A binder to this site on a heavy metal transporter from Methanocella has to recognize several kinds of surface at once: a glycine- and alanine-rich loop that offers mostly backbone, a helix that mixes charges with valines and a glutamine, and a neighboring strand. The binder here is an antibody Fv. All structures and binding effects described are computed, and none is measured.

Target sequence: MSAEQKKVVMVIEGMHCGHCAETIRDGLKKVPGVVDAEVIYTTGKSRVTYDAGAAQVDDLVKAIQDMGYKVKEIRQ

Starting Fv: VH: QVKLQQSGAEFVKAGASVKLSCKTSGYNSDYKNIHWVKQSPGQGLEWIGEINAYFGETNYNQKFKGKATLTVDKSSSTAYMHLNSLTSEDSAVYYCTSREFGVWSWGQGTTVTVSS VL: DIELTQSPLSLPVSLGDQASISCTSSQSLVYSNGTSYLHWYLQKPGQSPKLLIYTVSNRASGVPDRFSGSGSGTDFTLKISRVEAADLGIYFCSQYLRNSMTFGGGTKLEIK

Predicted starting complex, target first:
Amino acid sequence: MSAEQKKVVMVIEGMHCGHCAETIRDGLKKVPGVVDAEVIYTTGKSRVTYDAGAAQVDDLVKAIQDMGYKVKEIRQ
Amino acid sequence: QVKLQQSGAEFVKAGASVKLSCKTSGYNSDYKNIHWVKQSPGQGLEWIGEINAYFGETNYNQKFKGKATLTVDKSSSTAYMHLNSLTSEDSAVYYCTSREFGVWSWGQGTTVTVSS
Amino acid sequence: DIELTQSPLSLPVSLGDQASISCTSSQSLVYSNGTSYLHWYLQKPGQSPKLLIYTVSNRASGVPDRFSGSGSGTDFTLKISRVEAADLGIYFCSQYLRNSMTFGGGTKLEIK
Repeated sequence: MSAEQKKVVMVIEGMHCGHCAETIRDGLKKVPGVVDAEVIYTTGKSRVTYDAGAAQVDDLVKAIQDMGYKVKEIRQ
Repeated sequence: QVKLQQSGAEFVKAGASVKLSCKTSGYNSDYKNIHWVKQSPGQGLEWIGEINAYFGETNYNQKFKGKATLTVDKSSSTAYMHLNSLTSEDSAVYYCTSREFGVWSWGQGTTVTVSS
Repeated sequence: DIELTQSPLSLPVSLGDQASISCTSSQSLVYSNGTSYLHWYLQKPGQSPKLLIYTVSNRASGVPDRFSGSGSGTDFTLKISRVEAADLGIYFCSQYLRNSMTFGGGTKLEIK
């Protein structure tokens, strides 16, 4: 694992289909510093790997909010 | 953009402790990392460490482990830095700083003056 | 830790001159997305550092276009095309990569 990479799981409200998951995944990958994002619509969860020097958790939350979704909870 | 308001100047005796505050405001401030930076006369800027407001997770510059303790109070959106066992080498201006999409904002600084 | 070395330490100028400040990193600042994460600040006496340039070449809000940043990898430059009185002070480069923040030693831009 590259040094200073971090992972978080965000629980996202309103994600009820595979298209929603693809929209969220693609939007998260556009955030500078995001290395990878997986989004699973059946659980409403996103697992994001990011470079801590370029991104932080609030950047990820804002990206989700800008796409019209709400973050319910964030886990490590 | 995030705004950071720091507590006022501290005049303290050597051997004492001090607790500095940094109140954050702005959209999503509860998810941000708050960084602390020391500026001594003639020594430039030194990063002390950071704390994540949501998790309370800390990351310290090794030089400041044992000297500085970072905490956060979510209910007041305030980060704190506790400096223990103060000496004249701790006399400095202390800044908090935080980032939003790569853009860094700084507090106004808190001057700590340590007297013998 | 990543060491940042600034040059020169003092830069005397006349108003209207072009100024150029160098920052060299001990390690590459390039991330996997090809971006270098190098920032520039101006600190005036009695004030906090103010962000001028983030991520090598992006001007912060309100920063005039006579400020420009360039470089990649390990070598970075800040240029001021026409120095004004408001530009005098100490310039710092900074990085936050690999979970650690470091700063250059500073360059004092001052009148001859």

The prefixes H: and L: mark the antibody's heavy and light chains, each numbered sequentially, and unprefixed residues belong to the target. In the starting model, H:Y27 and H:N28 hydrogen-bond to Q65 on the helix, H:K32 pairs with D58, and H:Y31 lies across helix and strand. H:Y54 and H:F55 cover the strand around I74, while H:R99 and light-chain tyrosines meet the loop around G53. Each mutant is made from, and compared with, the best design so far, called the reference.

For H:Y27F with H:R99K, the prediction is far looser binding than that of the starting reference. Phenylalanine lacks the hydroxyl to bond to Q65, and lysine cannot reproduce the spread of donors that arginine offers the backbone of G53, A54 and A55. Either loss could matter, but the mutant has no reliable modelled pose from which to judge.

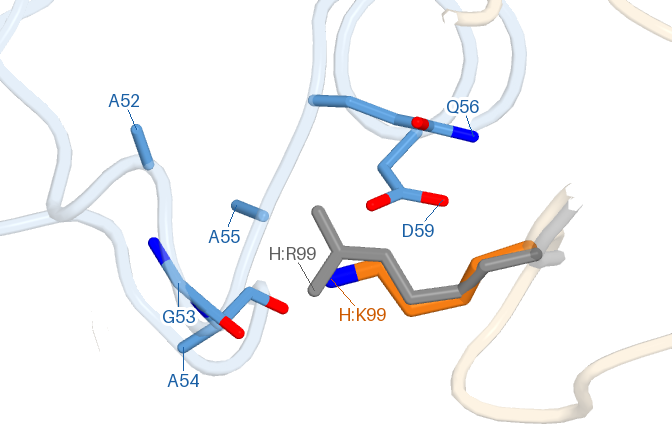
H:R99K laid onto the earlier pose near G53, A54, A55 and Q56, with the old side chain gray, the new one orange and target residues blue. The close-ups each come from a single predicted structure, whose polar contacts are dashed; the text follows the consensus of the predictions, so the two can differ.

When introduced into this binder, H:K32H and L:L97T are predicted to impair binding severely. Histidine is shorter than lysine and mostly neutral, so it is unlikely to keep the salt bridge to D58, while L:L97 has no steady contact to lose. The new contacts cannot be placed with confidence, and the cause stays open.

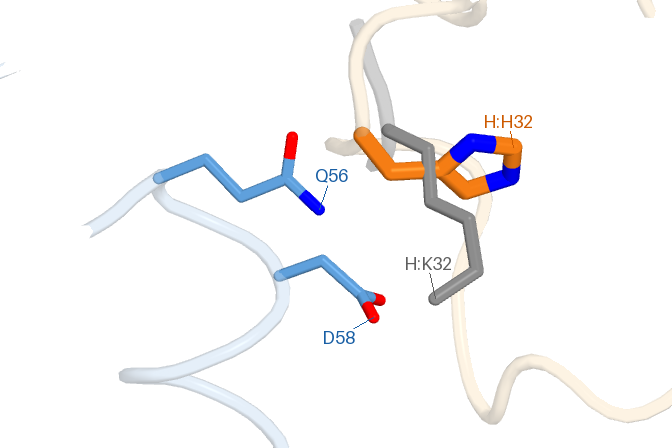
H:K32H beside target Q56 and D58.

Once H:K32L and H:E100Q are introduced, the Fv becomes a tighter binder in the model, and both are carried forward. H:L32 still rests against D58 without the salt bridge, so that ion pair is dispensable in this combination. H:Q100 only grazes D58, but removing a negative charge near an aspartate may offset the loss of the lysine. Elsewhere, hydrogen bonds form from H:R99 to Q56 and from L:Y31 to D51, while some contacts with G53, A54 and D59 lapse. Neither mutation can be credited alone.

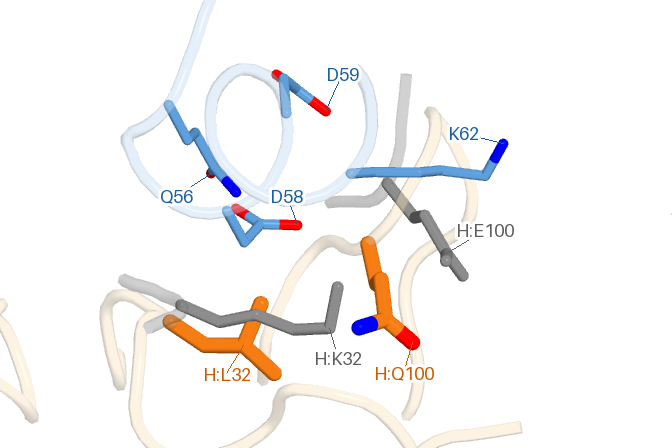
H:K32L and H:E100Q with target Q56, D58, D59 and K62.

Relative to the new reference, H:Y54V with H:E57N seems to disfavor the computed complex strongly. H:Y54 lies against I74 and bonds to its backbone, and H:E57 pairs with K6 and bonds to Q76. No dependable pose emerges, but valine plausibly falls short of the strand, and asparagine has no charge to offer the lysine.

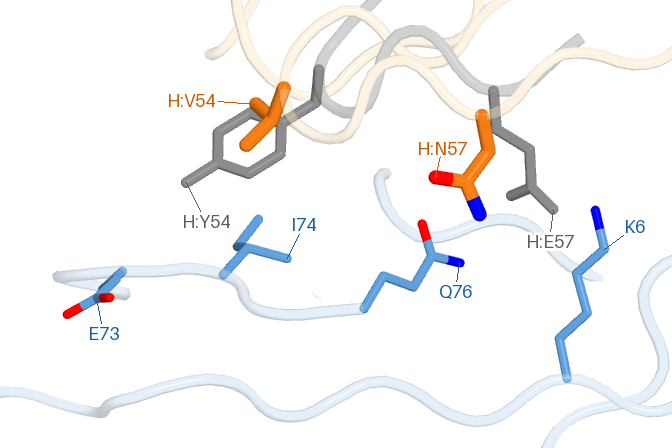
H:E57N and H:Y54V with target K6, E73, I74 and Q76.

The combination of H:N52Q, H:A53M and L:Y31L appears to improve predicted binding, and it becomes the reference. L:L31 gives up the tyrosine's hydrogen bond to D51 but fits against A3 and G53 as well as D51 and A54. L:S32 now bonds to D51, and L:S28 reaches M1. A compact aliphatic group may suit this patch of small residues better than a ring does. H:Q52 only brushes V57 and H:M53 makes no steady contact, though either could contribute indirectly.

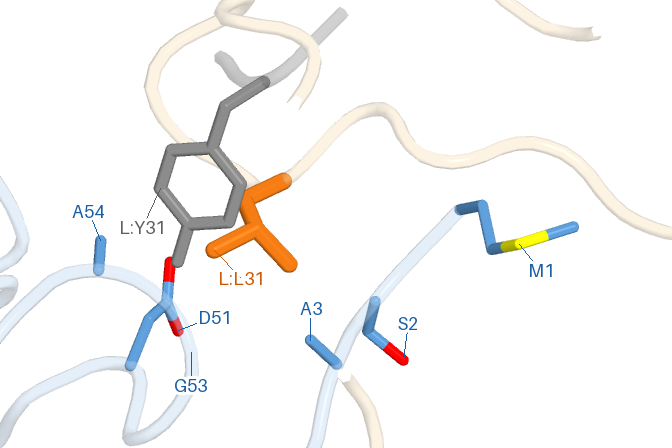
L:Y31L among target A3, D51, G53 and A54.

Placed in this reference, H:R99K, L:L31N and L:R98V shift modelled binding very unfavorably, leaving the pose uncertain. Lysine again puts the arginine's bonds to the loop backbone at risk, and asparagine brings a polar amide to the alanines that leucine covers. L:R98 only skims the target's N-terminus here, which makes it a less obvious cause.

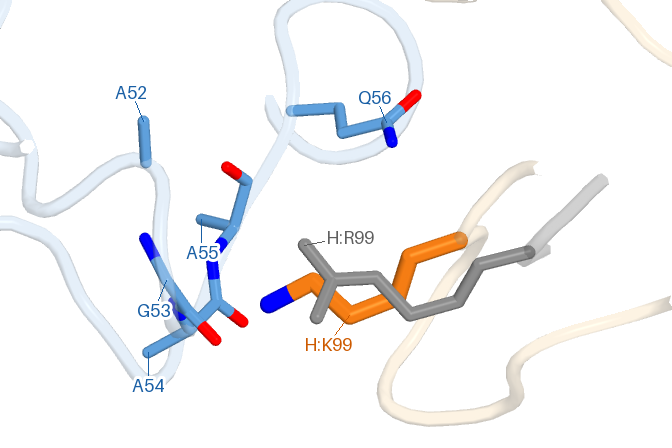
H:R99K at the target loop from A52 to Q56.

With H:N28Y, H:Y31H and H:F55M, the expected outcome is a much looser binder. These mutations replace the amide that bonds to Q65, the ring that spans V57, D58, V61 and I74, and the ring that covers I74 through Q76. Poorer shape complementarity is a reasonable inference, although there is no trustworthy structure to confirm it.

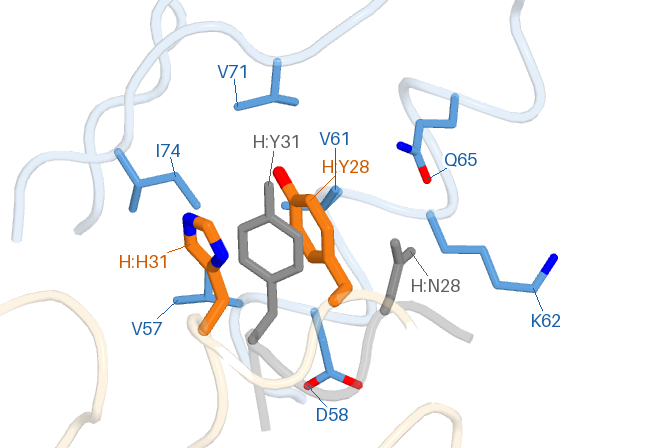
H:Y31H and H:N28Y with target V57, D58, V61, Q65 and I74.

Introduced together, H:Y27F, H:Q100F and L:Y96L impair predicted binding. H:F27 lies against K62 and Q65 but cannot hydrogen-bond to the glutamine, and the other two positions remain at the fringe of the interface. H:R99 gains a salt bridge to D59, while the light chain loses packing on M1 and A3. The missing hydroxyl is a plausible cost. Since a pose survives here with H:Y27F, suspicion for the first mutant's result leans toward H:R99K.

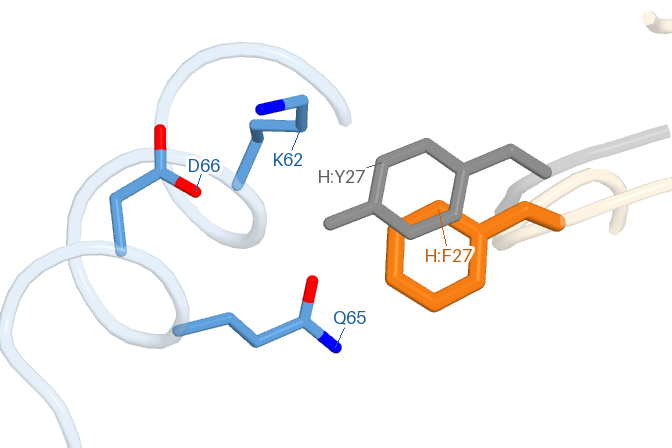
H:Y27F beside target K62, Q65 and D66.

Once H:R99Q and L:S32K are in place, the Fv is predicted to become a far weaker binder. Glutamine lacks arginine's reach and charge at the loop, and a long lysine replaces the small hydroxyl that bonds to D51. Any attraction between that lysine and D51 seems insufficient to compensate, and the model settles on no clear arrangement.

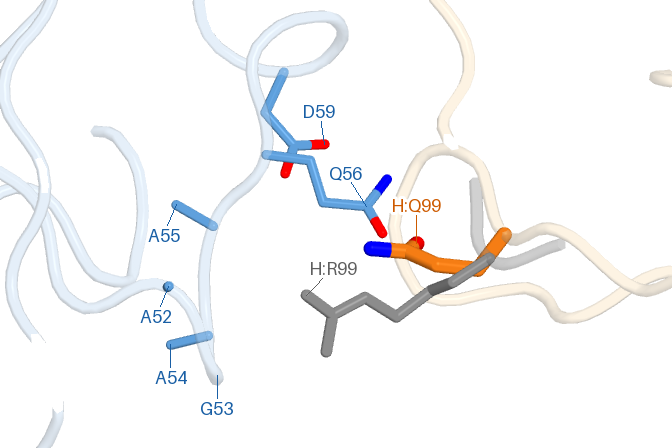
H:R99Q laid onto the earlier pose, with target A52 through Q56 and D59.

Relative to the reference, H:Q52R with L:L31Y seems to disfavor complex formation greatly in the calculation. H:R52 finds hydrogen bonds to Y50 and Q76 but brings its positive charge close to K6, a repulsion that may outweigh them. The restored L:Y31 covers A3, G53 and A54 but not D51, and L:S28 leaves M1. A salt bridge from H:R99 to D59 again appears without rescuing the mutant.

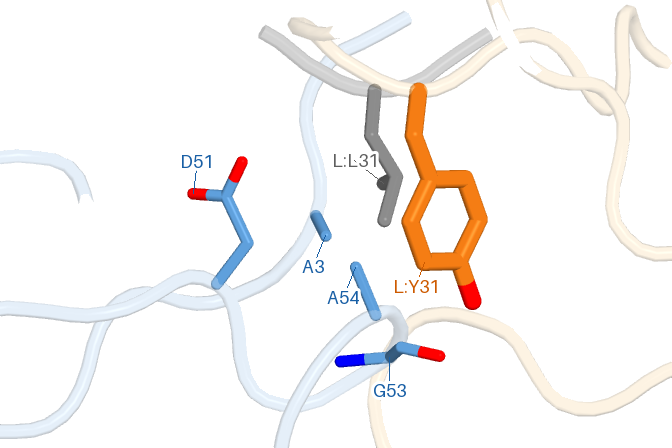
L:L31Y with target A3, D51, G53 and A54.

The pair L:V30S and L:L31M appears to have essentially no effect on predicted binding, and the reference stays. Methionine keeps only the leucine's packing on D51, and the light chain's contacts with M1 from positions 28 and 30 fade. The contacts do not explain the even result, though they suggest that this edge of the interface has some tolerance.

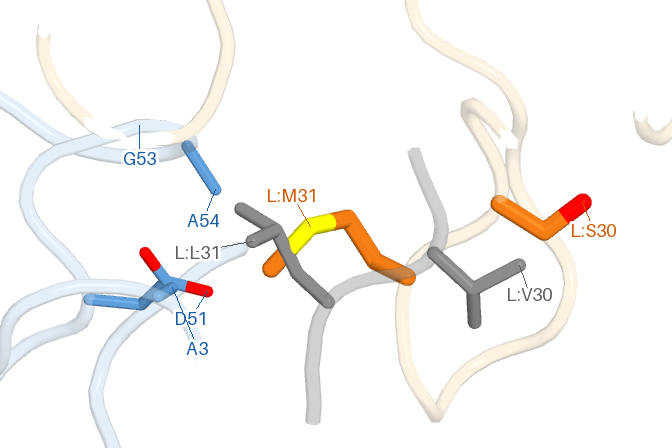
L:L31M and L:V30S with target A3, D51, G53 and A54.

H:N28Q and H:F101W, when placed in the reference, shift computed binding unfavorably. The longer amide of H:Q28 leaves Q65 for the backbone of D58, and H:Y27 loses its packing on K62. H:W101 bonds to D58 and lies against D59 and K62, while H:R99 pairs with D59. The added contacts bring no net benefit, perhaps because the larger side chains disturb the fit along the helix.

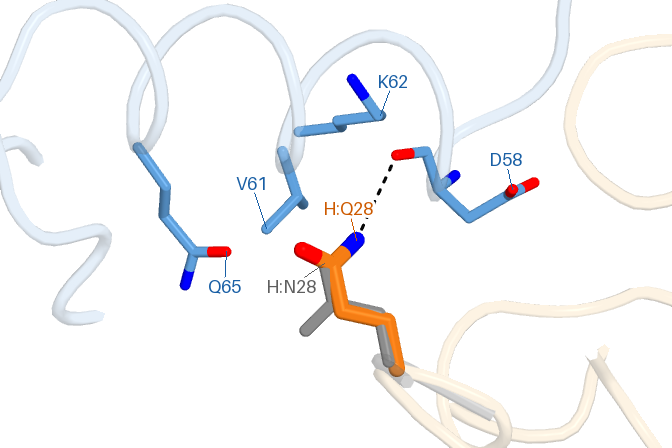
H:N28Q with target D58, V61, K62 and Q65.

For H:N28D with L:S32G, binding is predicted to be far looser than in the reference. H:D28 keeps the hydrogen bond to Q65 but carries a negative charge toward a helix already bearing aspartates. L:G32 loses the serine's bond to D51 and may make its own loop more flexible. Either change could account for the drop.

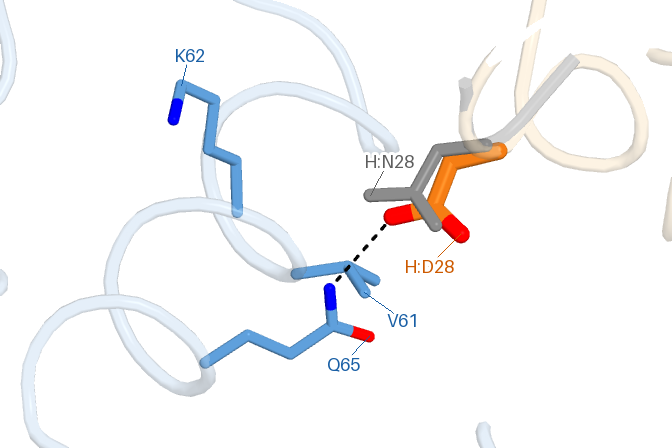
H:N28D beside target V61, K62 and Q65.

When introduced into the binder, H:F101Q and L:T35N improve modelled binding, and both pass into the reference. H:Q101 keeps the packing on K62 and adds a hydrogen bond to D59, so an amide appears to suit this charged stretch better than a phenyl ring. The gain comes despite lost packing of H:Y27 on K62 and L:S28 on M1. L:N35 has no steady contact with the target, but its share is not isolated.

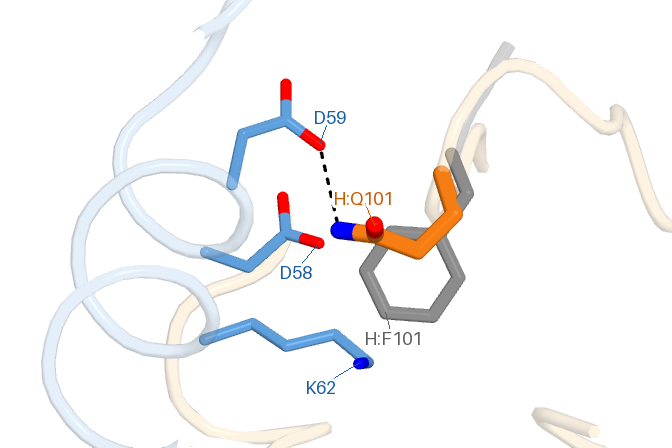
H:F101Q with target D58, D59 and K62.

Once H:Y27L and H:L32A are introduced, the Fv is expected to bind more weakly. H:L27 loses the hydrogen bond and close fit to Q65, and H:A32 scarcely reaches D58. Although H:Q101 gains a backbone bond to D59, H:Y54 loses its bond to I74, and packing on V8 and Q56 also lapses. Smaller side chains at the helix may thus loosen the seating of the heavy chain as a whole.

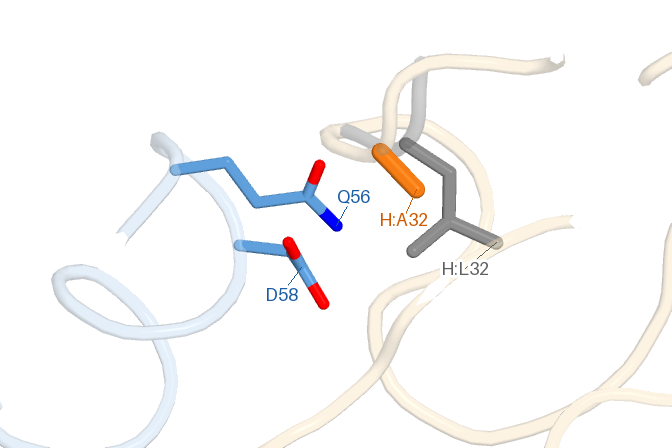
H:L32A beside target Q56 and D58.

Against the same reference, H:Q101F, H:V103R and L:Y37F seem to disfavor the modelled complex. The returning phenylalanine touches K62 but forfeits the bond to D59, consistent with a preference for glutamine. However, L:F37 also slips off A54, and H:R103 adds a charge without a steady contact, so the cost cannot be assigned to one position.

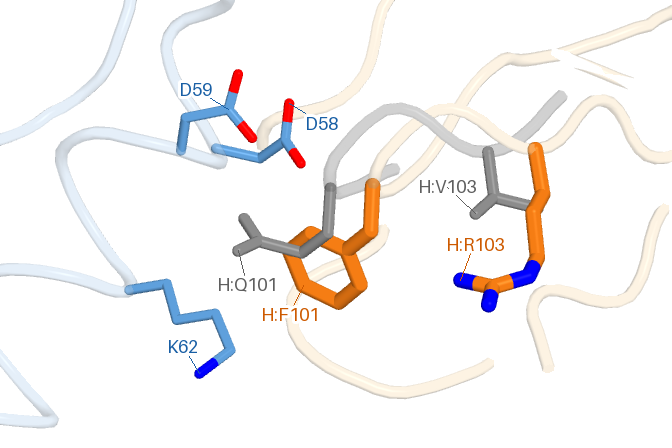
H:Q101F and H:V103R with target D58, D59 and K62.

H:Y31F with H:R99E appears to impair predicted binding drastically, and no credible pose remains. Phenylalanine preserves the ring at H:31, whereas glutamate replaces a positive hydrogen-bond donor with a negative acceptor facing backbone carbonyls. The charge reversal is the likelier cause.

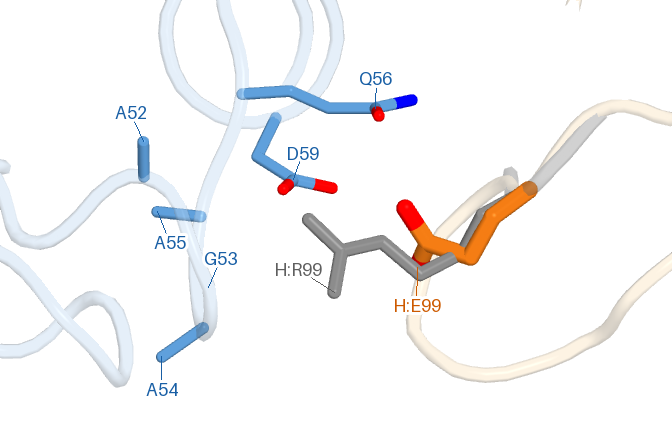
H:R99E laid onto the earlier pose, with target G53, A55, Q56 and D59.

The best design overall carries H:K32L, H:N52Q, H:A53M, H:E100Q, H:F101Q, L:Y31L and L:T35N. It is predicted to bind far better than the starting Fv, and its interface is modelled with confidence.

Final Fv: VH: QVKLQQSGAEFVKAGASVKLSCKTSGYNSDYLNIHWVKQSPGQGLEWIGEIQMYFGETNYNQKFKGKATLTVDKSSSTAYMHLNSLTSEDSAVYYCTSRQQGVWSWGQGTTVTVSS VL: DIELTQSPLSLPVSLGDQASISCTSSQSLVLSNGNSYLHWYLQKPGQSPKLLIYTVSNRASGVPDRFSGSGSGTDFTLKISRVEAADLGIYFCSQYLRNSMTFGGGTKLEIK

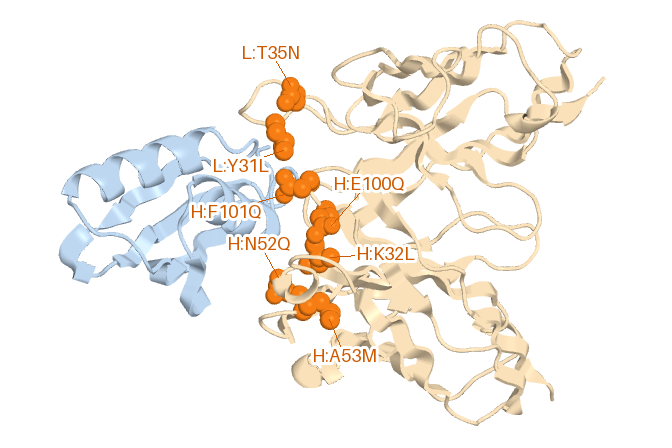
The whole final complex, with the target pale blue, the binder pale orange and the side chains that differ from the start as orange spheres.

At the target's loop, the predictions favor arginine at H:99, donating hydrogen bonds to the backbone around G53 and A55. Every mutant with lysine, glutamine or glutamate there fares far worse, although each also carries other mutations. Beside it, they favor a nonpolar, nonaromatic side chain at L:31, leucine or perhaps methionine, with serine at L:32 for D51 and tyrosine at L:37 against A54.

Along the helix, the favored residues are tyrosine at H:27 and asparagine at H:28 for Q65, leucine at H:32 accompanied by a neutral H:Q100, and glutamine at H:101 to bond to D59 while lying against K62. Aromatic rings at H:31, H:54 and H:55 cover the nonpolar surface around V57, V61 and I74, with H:E57 bonding to Q76 at its edge. The predictions argue against shrinking these rings, adding bulk at H:28 or H:101, and bringing like charges together, whether an acid near the helix or a base near K6.